Fitting an antibody to a bacterial GIY-YIG nuclease family protein

A tryptophan on a helix near the C-terminus is the landmark of this site, which also takes in a strand and neighbouring helices and loops. The target is a bacterial GIY-YIG nuclease family protein, and the binder is an antibody Fv. All structures and binding effects here are computed from models, not measured.

Target sequence: MFWVYILQCSDKSYYTGQTDNLEKRLTQHQDKMIPGCYTSTRLPIQLKFSQEFMSREEALNAERQIKGWSRRKKEALINGDWQALSDYSKRKN

Starting design: VH: QVQLVQSGAEVKKPGASVKVSCKASGYSLIASQLNWVRQAPRQGLEWMGMIMLFTGYPRYAQKFKDRVTMTRDTSTSTVYMELSSLRSEDTAVYYCARFPGFFRNPHNSDYWGQGTLVTVSS VL: DIVMTQTPLSLSVTPGQPASISCRSSESLPSSDDFTLLYWYLHKPGQPPQLLIYLASYRASGVPDRFSGSGSGTDFTLKISRVEAEDVGVYYCMQHWSYPRTFGGGTKVEIK

Predicted structure:
């Protein structure tokens, strides 16, 4: 089982990650156990989105896709606002 | 491998409350959302709301927002749906479910509990 | 709320014959191949709903190829090329394009 996730950081920025153990990974972020990680200076973090996959390849593809998205597309995904997500995707610049 | 197991059937009087449990087994629910769906006799399926398991944040359908509370206990991998001020029209089978995710997944990550019959009799 | 309207309300089918169920949404659902958040379920009494079709046209794991989904915009169709006895039950479409998630009213399929 593999996961893609989005964290909201203390500065309201978003972090996208992929893991094979989401619970462990979230604990590592919260406890500053990942040296040099973007989140380590922006605690607390809050889980805003996750989805599981049976293959690592599918999870990595989804992670790569989300990382390329604008902030408003990420927020649309987090809020379940698929109409906004679709509208923003149509006007790619 | 993933199972959602719900609490047993209940009989309630009008005005009472009911609390239905849904226990996940086979994986951690930490990042999952669980939805609640009901079906009254001779009626269709009706979405009631969902809860984010890690944060405990719920989202309710407008129809139920004043009467429903969804909570979770991460230590037992269990979610709860409590419906208050019960009426006869709340007689239904109540399901917990994990719907398919936004991204395409050929393994189809949809899972449903077995259902819990709640009977409200006056 | 997006209203999902199914037709017909019931269908009586001779075994081996085709069946077709229509679902219409009150608002257009996006027609992007990857983002048409329209789903079909089969619900048999005493069992939880069973997912048949996801994202308008993809068969869920283990679903026979006699089931197919199609459509875009506001109009969606589930087809069963040859109805079998195990296909009896109530079929629902569901959208999760927006909250609240909403189901169609259902189509009961029976064997003649």
């Amino acid at each position: 089982m593999f996961w893609v996730y989005i964290l909201q950081c203390s500065d309201k920025s978003y972090y996208t990650g992929q893991t094979d153990n989401l619970e462990k990974r979230l604990t590592q972020h919260q406890d500053k156990m990942i040296p040099g990680c973007y989140t380590s200076t922006r605690l607390p973090i809050q889980l805003k989105f996750s989805q599981e996959f049976m293959s690592r390849e599918e999870a990595l593809n989804a992670e790569r896709q989300i990382k390329g998205w604008s902030r408003r597309k990420k927020e649309a995904l987090i809020n379940g606002d698929w109409q906004a997500l679709s509208d923003y995707s149509k006007r790619k610049n | 491998q993933v199972q959602l197991v719900q609490s047993g059937a209940e009989v309630k009087k009008p005005g009472a409350s009911v609390k239905v449990s849904c226990k996940a087994s086979g994986y951690s629910l930490i990042a999952s959302q669980l939805n609640w769906v009901r079906q009254a006799p001779r009626q269709g399926l009706e979405w009631m709301g969902m809860i984010m398991l890690f944060t405990g944040y719920p989202r309710y359908a407008q129809k139920f927002k004043d009467r429903v509370t969804m909570t979770r206990d991460t230590s037992t991998s269990t979610v709860y749906m409590e419906l208050s001020s019960l009426r006869s029209e709340d007689t239904a089978v109540y399901y917990c479910a994990r719907f398919p995710g936004f991204f395409r997944n050929p393994h189809n990550s949809d899972y449903w509990g077995q259902g819990t019959l709640v009977t409200v009799s006056s | 709320d997006i209203v999902m309207t199914q037709t017909p309300l019931s269908l009586s089918v001779t075994p081996g014959q085709p069946a077709s169920i229509s679902c219409r949404s009150s608002e257009s659902l996006p027609s992007s191949d990857d983002f048409t958040l329209l789903y079909w379920y089969l619900h048999k009494p005493g069992q939880p709903p069973q997912l048949l079709i996801y994202l308008a046209s993809y068969r869920a794991s283990g679903v026979p190829d006699r089931f197919s989904g199609s459509g875009s915009g506001t109009d969606f169709t589930l087809k069963i090329s040859r109805v079998e006895a195990e296909d009896v039950g109530v079929y629902y479409c569901m959208q999760h394009w927006s909250y609240p998630r909403t189901f169609g009213g259902g189509t009961k399929v029976e064997i003649k």

Numbering runs sequentially along each chain. Binder residues carry VH or VL, and unprefixed residues belong to the target. Initially, both chains touch the tryptophan, W82, while CDR-H3 also lies along the strand at Q51. Each variant is compared with the parent, the best design so far.

Indicate whether VH F54Y, in CDR-H2, raises, lowers or preserves binding.

Result: It raises predicted binding, and this variant becomes the parent. The phenylalanine rests against L47, whereas the tyrosine reaches Q46 as well. The added hydroxyl may suit this partly polar edge of the site while the ring keeps its hydrophobic contact.

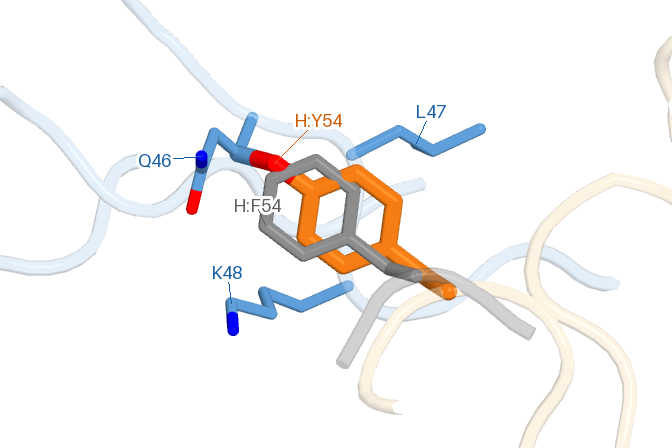
VH F54Y near Q46, L47 and K48, with the old binder laid onto the new pose, the old side chain gray, the new one orange and target residues blue. Here and below, any dashes link polar atoms that lie close in one sampled model; the description keeps to bonds found in a majority of the models.

What is the verdict on VL W97Y, in CDR-L3?

Result: Neutral in the prediction, so the parent stays. The VL tryptophan touches W82, Q83 and S86. Tyrosine gives up S86 but forms a backbone-to-backbone hydrogen bond with Q83, which VL S98 now also touches. A smaller aromatic ring appears sufficient here.

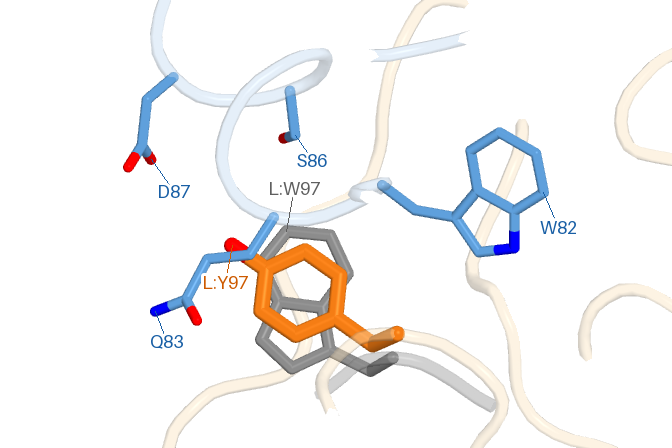
VL W97Y with W82, Q83, S86 and D87.

Predict the direction in which VH M52N, in CDR-H2, shifts affinity.

Result: Neither direction; predicted affinity is about the same, and the mutation is set aside. Methionine leans on I78, while the shorter, polar asparagine only grazes K48 and I78. Elsewhere, VH Y54 gains contact with F49 and S50, including a hydrogen bond to S50, and VH A31 leaves L47. These gains and losses plausibly cancel.

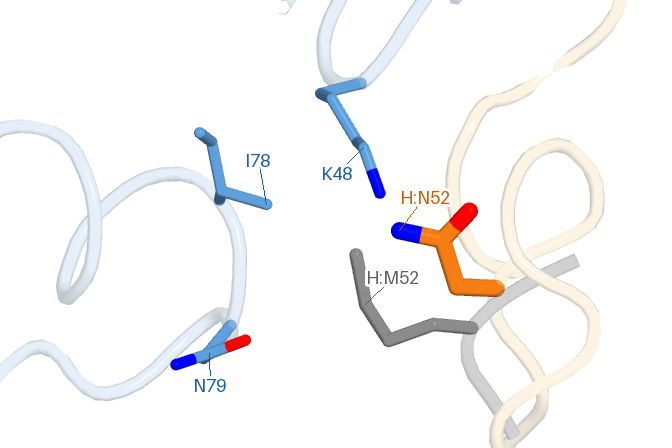
VH M52N with K48, I78 and N79.

Is binding better after VH F103N, in CDR-H3, or not?

Result: No, it is predicted to be far worse, and the parent stays. The phenylalanine sits among F49, Q51, F53, A62, Q65, I66, W69 and L77, with a backbone hydrogen bond to Q51. The asparagine variant cannot be placed reliably on the target, so its contacts are unknown. A small amide is probably a poor filling for this largely hydrophobic pocket.

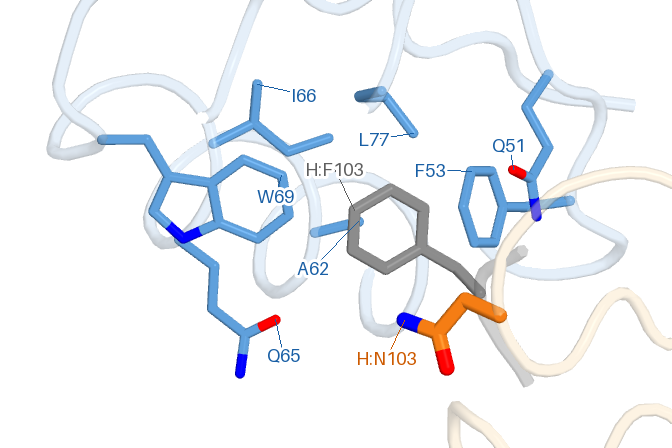
VH F103N with Q51, F53, A62, Q65, I66, W69 and L77.

Would you call the combination of VH S32P in CDR-H1 with VL W97F and VL Y99F in CDR-L3 a gain or a loss?

Result: A large predicted gain, and all three mutations are carried forward. VH S32 has no stable contact, and the proline just brushes S50. VL F97 keeps the tryptophan's partners and adds a backbone-to-backbone hydrogen bond with Q83. VL F99, lacking the hydroxyl, loses a hydrogen bond to the N79 backbone but touches D81 as well as G80.

The pose also shifts: VH Y54 gains F49 and S50, hydrogen bonding to the latter, while VH A31 leaves L47 and VH P106 leaves E58. Proline may stiffen its loop and help reseat the binder, but no single mutation can be credited.

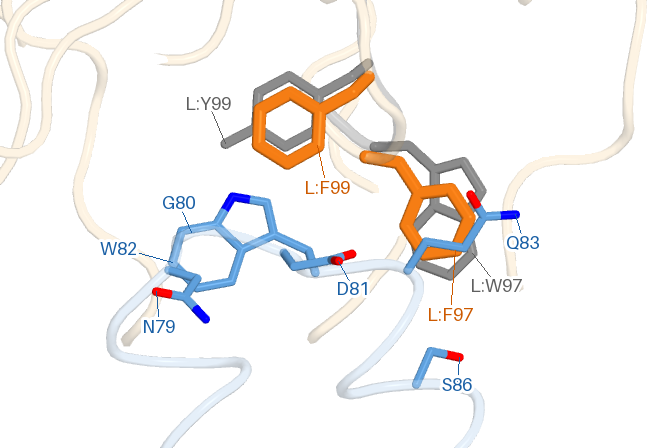
VL W97F and VL Y99F with N79, G80, D81, W82, Q83 and S86.

Does VH L29F, in CDR-H1, raise, lower or preserve binding?

Result: It preserves predicted binding, and the parent is kept. Leucine only skims L22, L26, L47 and S50, and phenylalanine finds no lasting partner. There seems to be little contact to lose here.

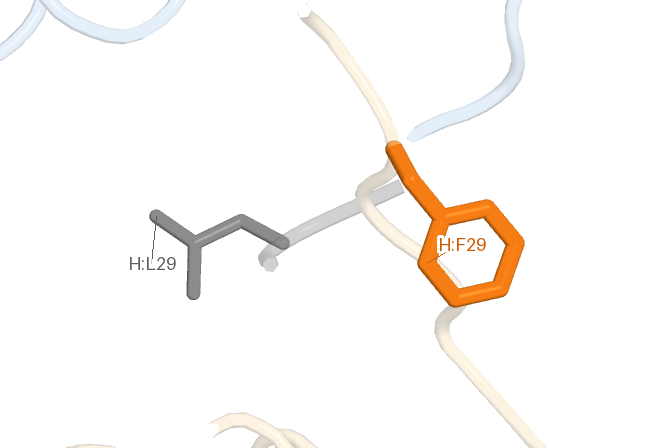
VH L29F, with the old binder laid onto the new pose and no target residue close enough to draw.

What is the verdict on VH I30T in CDR-H1 together with VH F102P and VH N105G in CDR-H3?

Result: Strongly detrimental in the prediction, so none is kept. VH F102 lies against L77, W82 and L85 and makes a backbone hydrogen bond to Q51; proline retains only W82. VH N105 bonds to the E52 backbone and touches F53, whereas glycine merely grazes F53 and E58. VH T30 loses the isoleucine's faint contact with S50 and E52. Elsewhere, VL D34 gains a hydrogen bond to Q65 and VL F35 leaves S86.

Proline has neither an aromatic ring nor a backbone NH, making it a likely culprit, although its effect is not isolated.

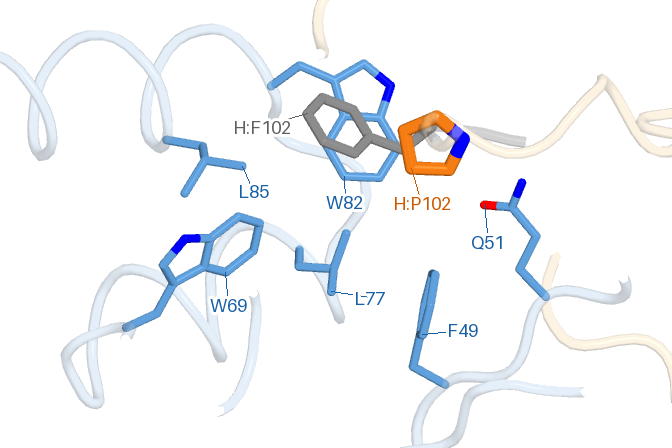
VH F102P with F49, Q51, W69, L77, W82 and L85.

Predict which way VH F103Y, in CDR-H3, moves affinity.

Result: Downward; predicted affinity drops sharply, and the parent stays. Tyrosine still touches F53, A62 and I66 and hydrogen bonds to Q65, but loses F49, W69, L77 and Q51, including the backbone bond. The pocket apparently cannot accept an added hydroxyl without unseating the ring. Together with the asparagine variant, this suggests a need for both the right size and a nonpolar surface.

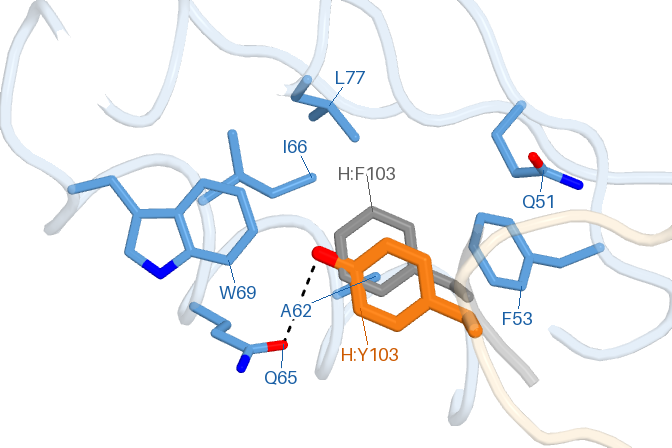
VH F103Y with Q51, F53, A62, Q65, I66, W69 and L77.

Is binding better after VH S109K, in CDR-H3?

Result: Not better; predicted binding is essentially unchanged, and serine stays. Neither side chain holds a contact with the target, so the added positive charge presumably has no partner there.

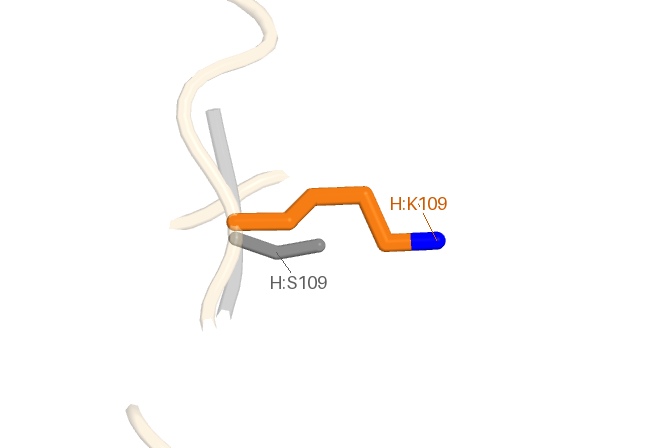
VH S109K, with no target residue close enough to draw.

In your view, is VH Q33F, in CDR-H1, a gain or a loss?

Result: A predicted gain, and this variant becomes the parent. Glutamine hardly reaches G80 and W82, while phenylalanine settles against I78, N79, G80 and W82. VL H96 loses its hydrogen bond to W82, but covering this turn between helices with a broad, nonpolar ring seems to outweigh that cost.

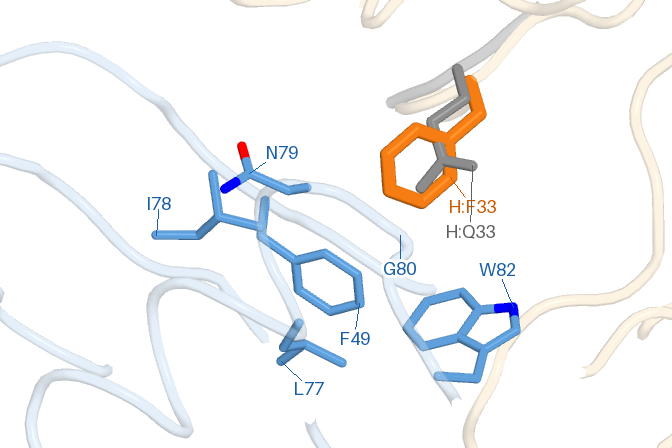
VH Q33F with F49, L77, I78, N79, G80 and W82.

Indicate whether combining VH L29F in CDR-H1, VH Y57N in CDR-H2 and VL D33N in CDR-L1 raises, lowers or preserves binding.

Result: It preserves predicted binding, and the parent stays. VH L29 touches E23 in this parent, and phenylalanine loses that contact. The other two positions have no settled contact before or after. The E23 contact therefore looks dispensable.

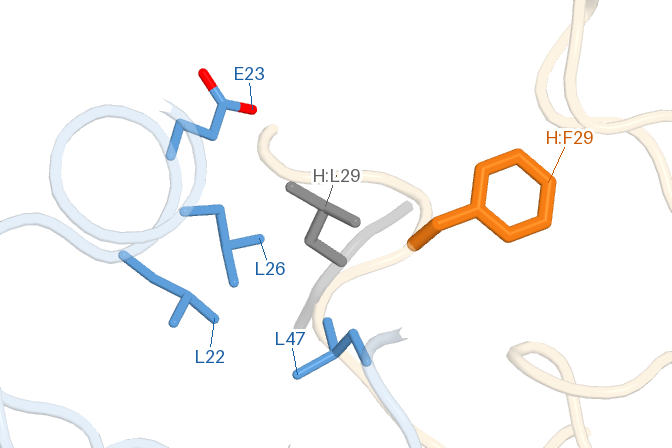
VH L29F with L22, E23, L26 and L47.

What is the verdict on VH F33P, in CDR-H1?

Result: Detrimental to predicted binding, so phenylalanine stays. Proline gives up the ring's contacts with I78, N79, G80 and W82. VH P32 also loses F49 and VH Y54 loses K48 and F49, though VH A31 regains L47. The ring probably matters directly, and a second consecutive proline may also distort the loop.

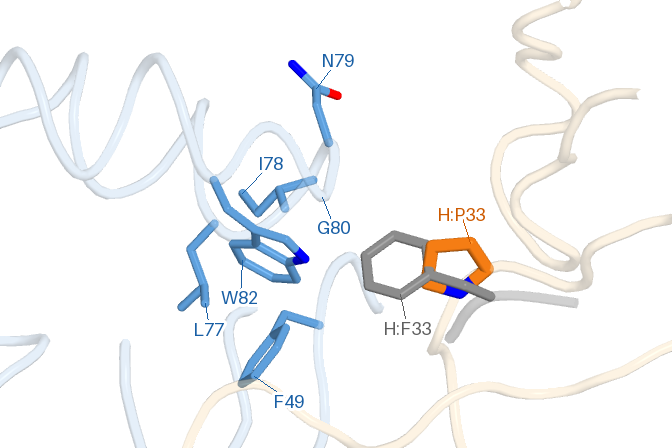
VH F33P with F49, L77, I78, N79, G80 and W82.

In which direction does VH H107G, in CDR-H3, shift affinity?

Result: Neither; affinity is expected to stay about level, and the parent is kept. Histidine rests on M54, which glycine scarcely reaches. Since removing the side chain makes so little difference, this contact with a target loop appears peripheral.

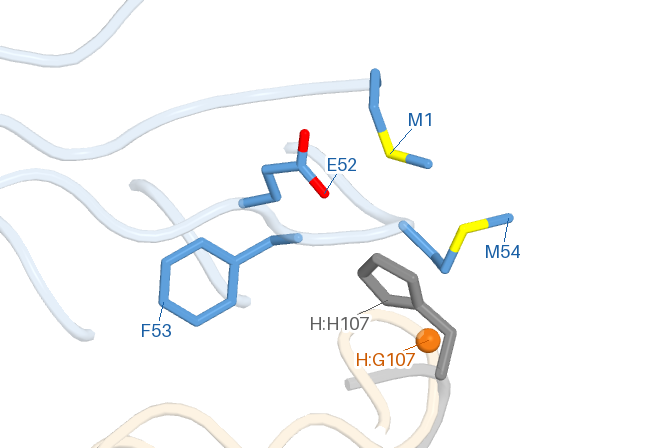
VH H107G with M1, E52, F53 and M54.

Is binding better with VH I30T in CDR-H1 plus VH M52N and VH Y54F in CDR-H2, or not?

Result: Not better; it is predicted to be about the same, and the parent stays. VH T30 brushes Q51 and E52 as well as S50, which isoleucine already grazes. VH N52 trades methionine's contact with N79 for hydrogen bonds to the K48 and I78 backbones. VH F54 still covers L47 through S50, losing the hydrogen bond to S50 but making a backbone one to Q46. Elsewhere, VH M50 gains G80 and VH N105 loses its bond to the E52 backbone. The new bonds may offset the missing tyrosine hydroxyl, though the effects cannot be separated.

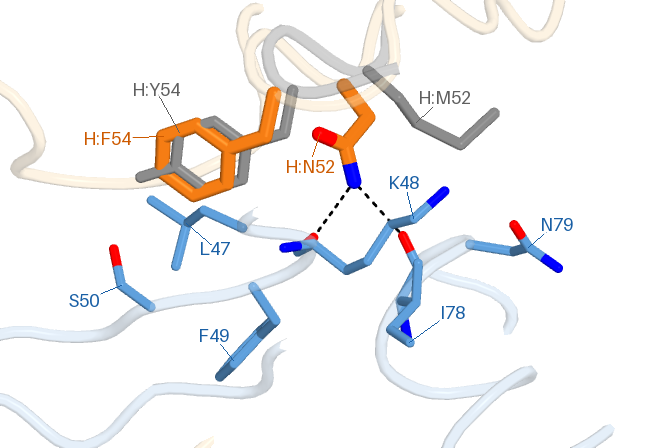
VH Y54F and VH M52N with L47, K48, F49, S50, I78 and N79.

Would you judge VL F97V, in CDR-L3, a gain or a loss?

Result: A predicted loss, and the parent stays. Valine keeps the contact and backbone hydrogen bond with Q83 but no longer reaches W82 or S86. VL F35 also loses L85 and S86, while VL P30 gains S86. Tryptophan, tyrosine and phenylalanine all reach W82 from this position, so valine is probably too short.

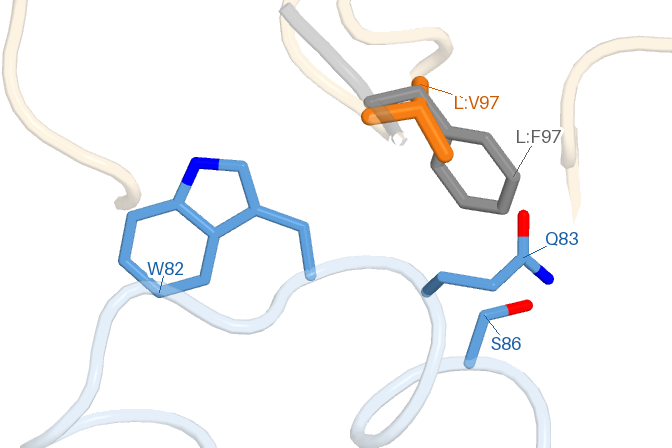
VL F97V with W82, Q83 and S86.

The best design overall carries VH S32P, VH Q33F, VH F54Y, VL W97F and VL Y99F. It is predicted to bind far better than the starting design, and its interface is modelled with confidence.

Final design: VH: QVQLVQSGAEVKKPGASVKVSCKASGYSLIAPFLNWVRQAPRQGLEWMGMIMLYTGYPRYAQKFKDRVTMTRDTSTSTVYMELSSLRSEDTAVYYCARFPGFFRNPHNSDYWGQGTLVTVSS VL: DIVMTQTPLSLSVTPGQPASISCRSSESLPSSDDFTLLYWYLHKPGQPPQLLIYLASYRASGVPDRFSGSGSGTDFTLKISRVEAEDVGVYYCMQHFSFPRTFGGGTKVEIK

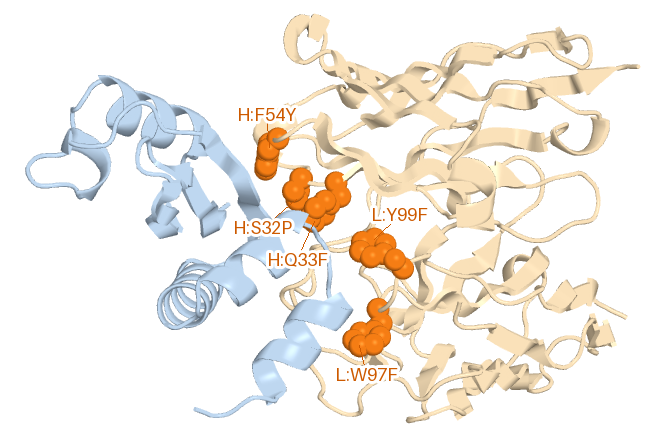
The whole final complex, with the target pale blue, the binder pale orange and side chains that differ from the start as orange spheres.

The predictions favor a binder anchored by CDR-H3. VH F103 fills the hydrophobic pocket lined by F49, F53, I66, W69 and L77, VH F102 covers L77, W82 and L85, and both form backbone hydrogen bonds to Q51. Beside them, VH R98 makes a salt bridge with E52 and VH N105 bonds to its backbone, though neither is tested alone.

Around that anchor, they favor aromatic rings: phenylalanine at VH 33 against I78 to G80 and W82, tyrosine at VH 54 along the strand, and a ring at VL 97 that reaches W82. VH P32, VL F97 and VL F99 are favored as a set. Avoid polar groups at VH 103, even one hydroxyl, as well as a short side chain at VL 97 and proline at VH 33 or, probably, VH 102. The mutations tried at VH 29, VH 52, VH 107 and VH 109 make little predicted difference.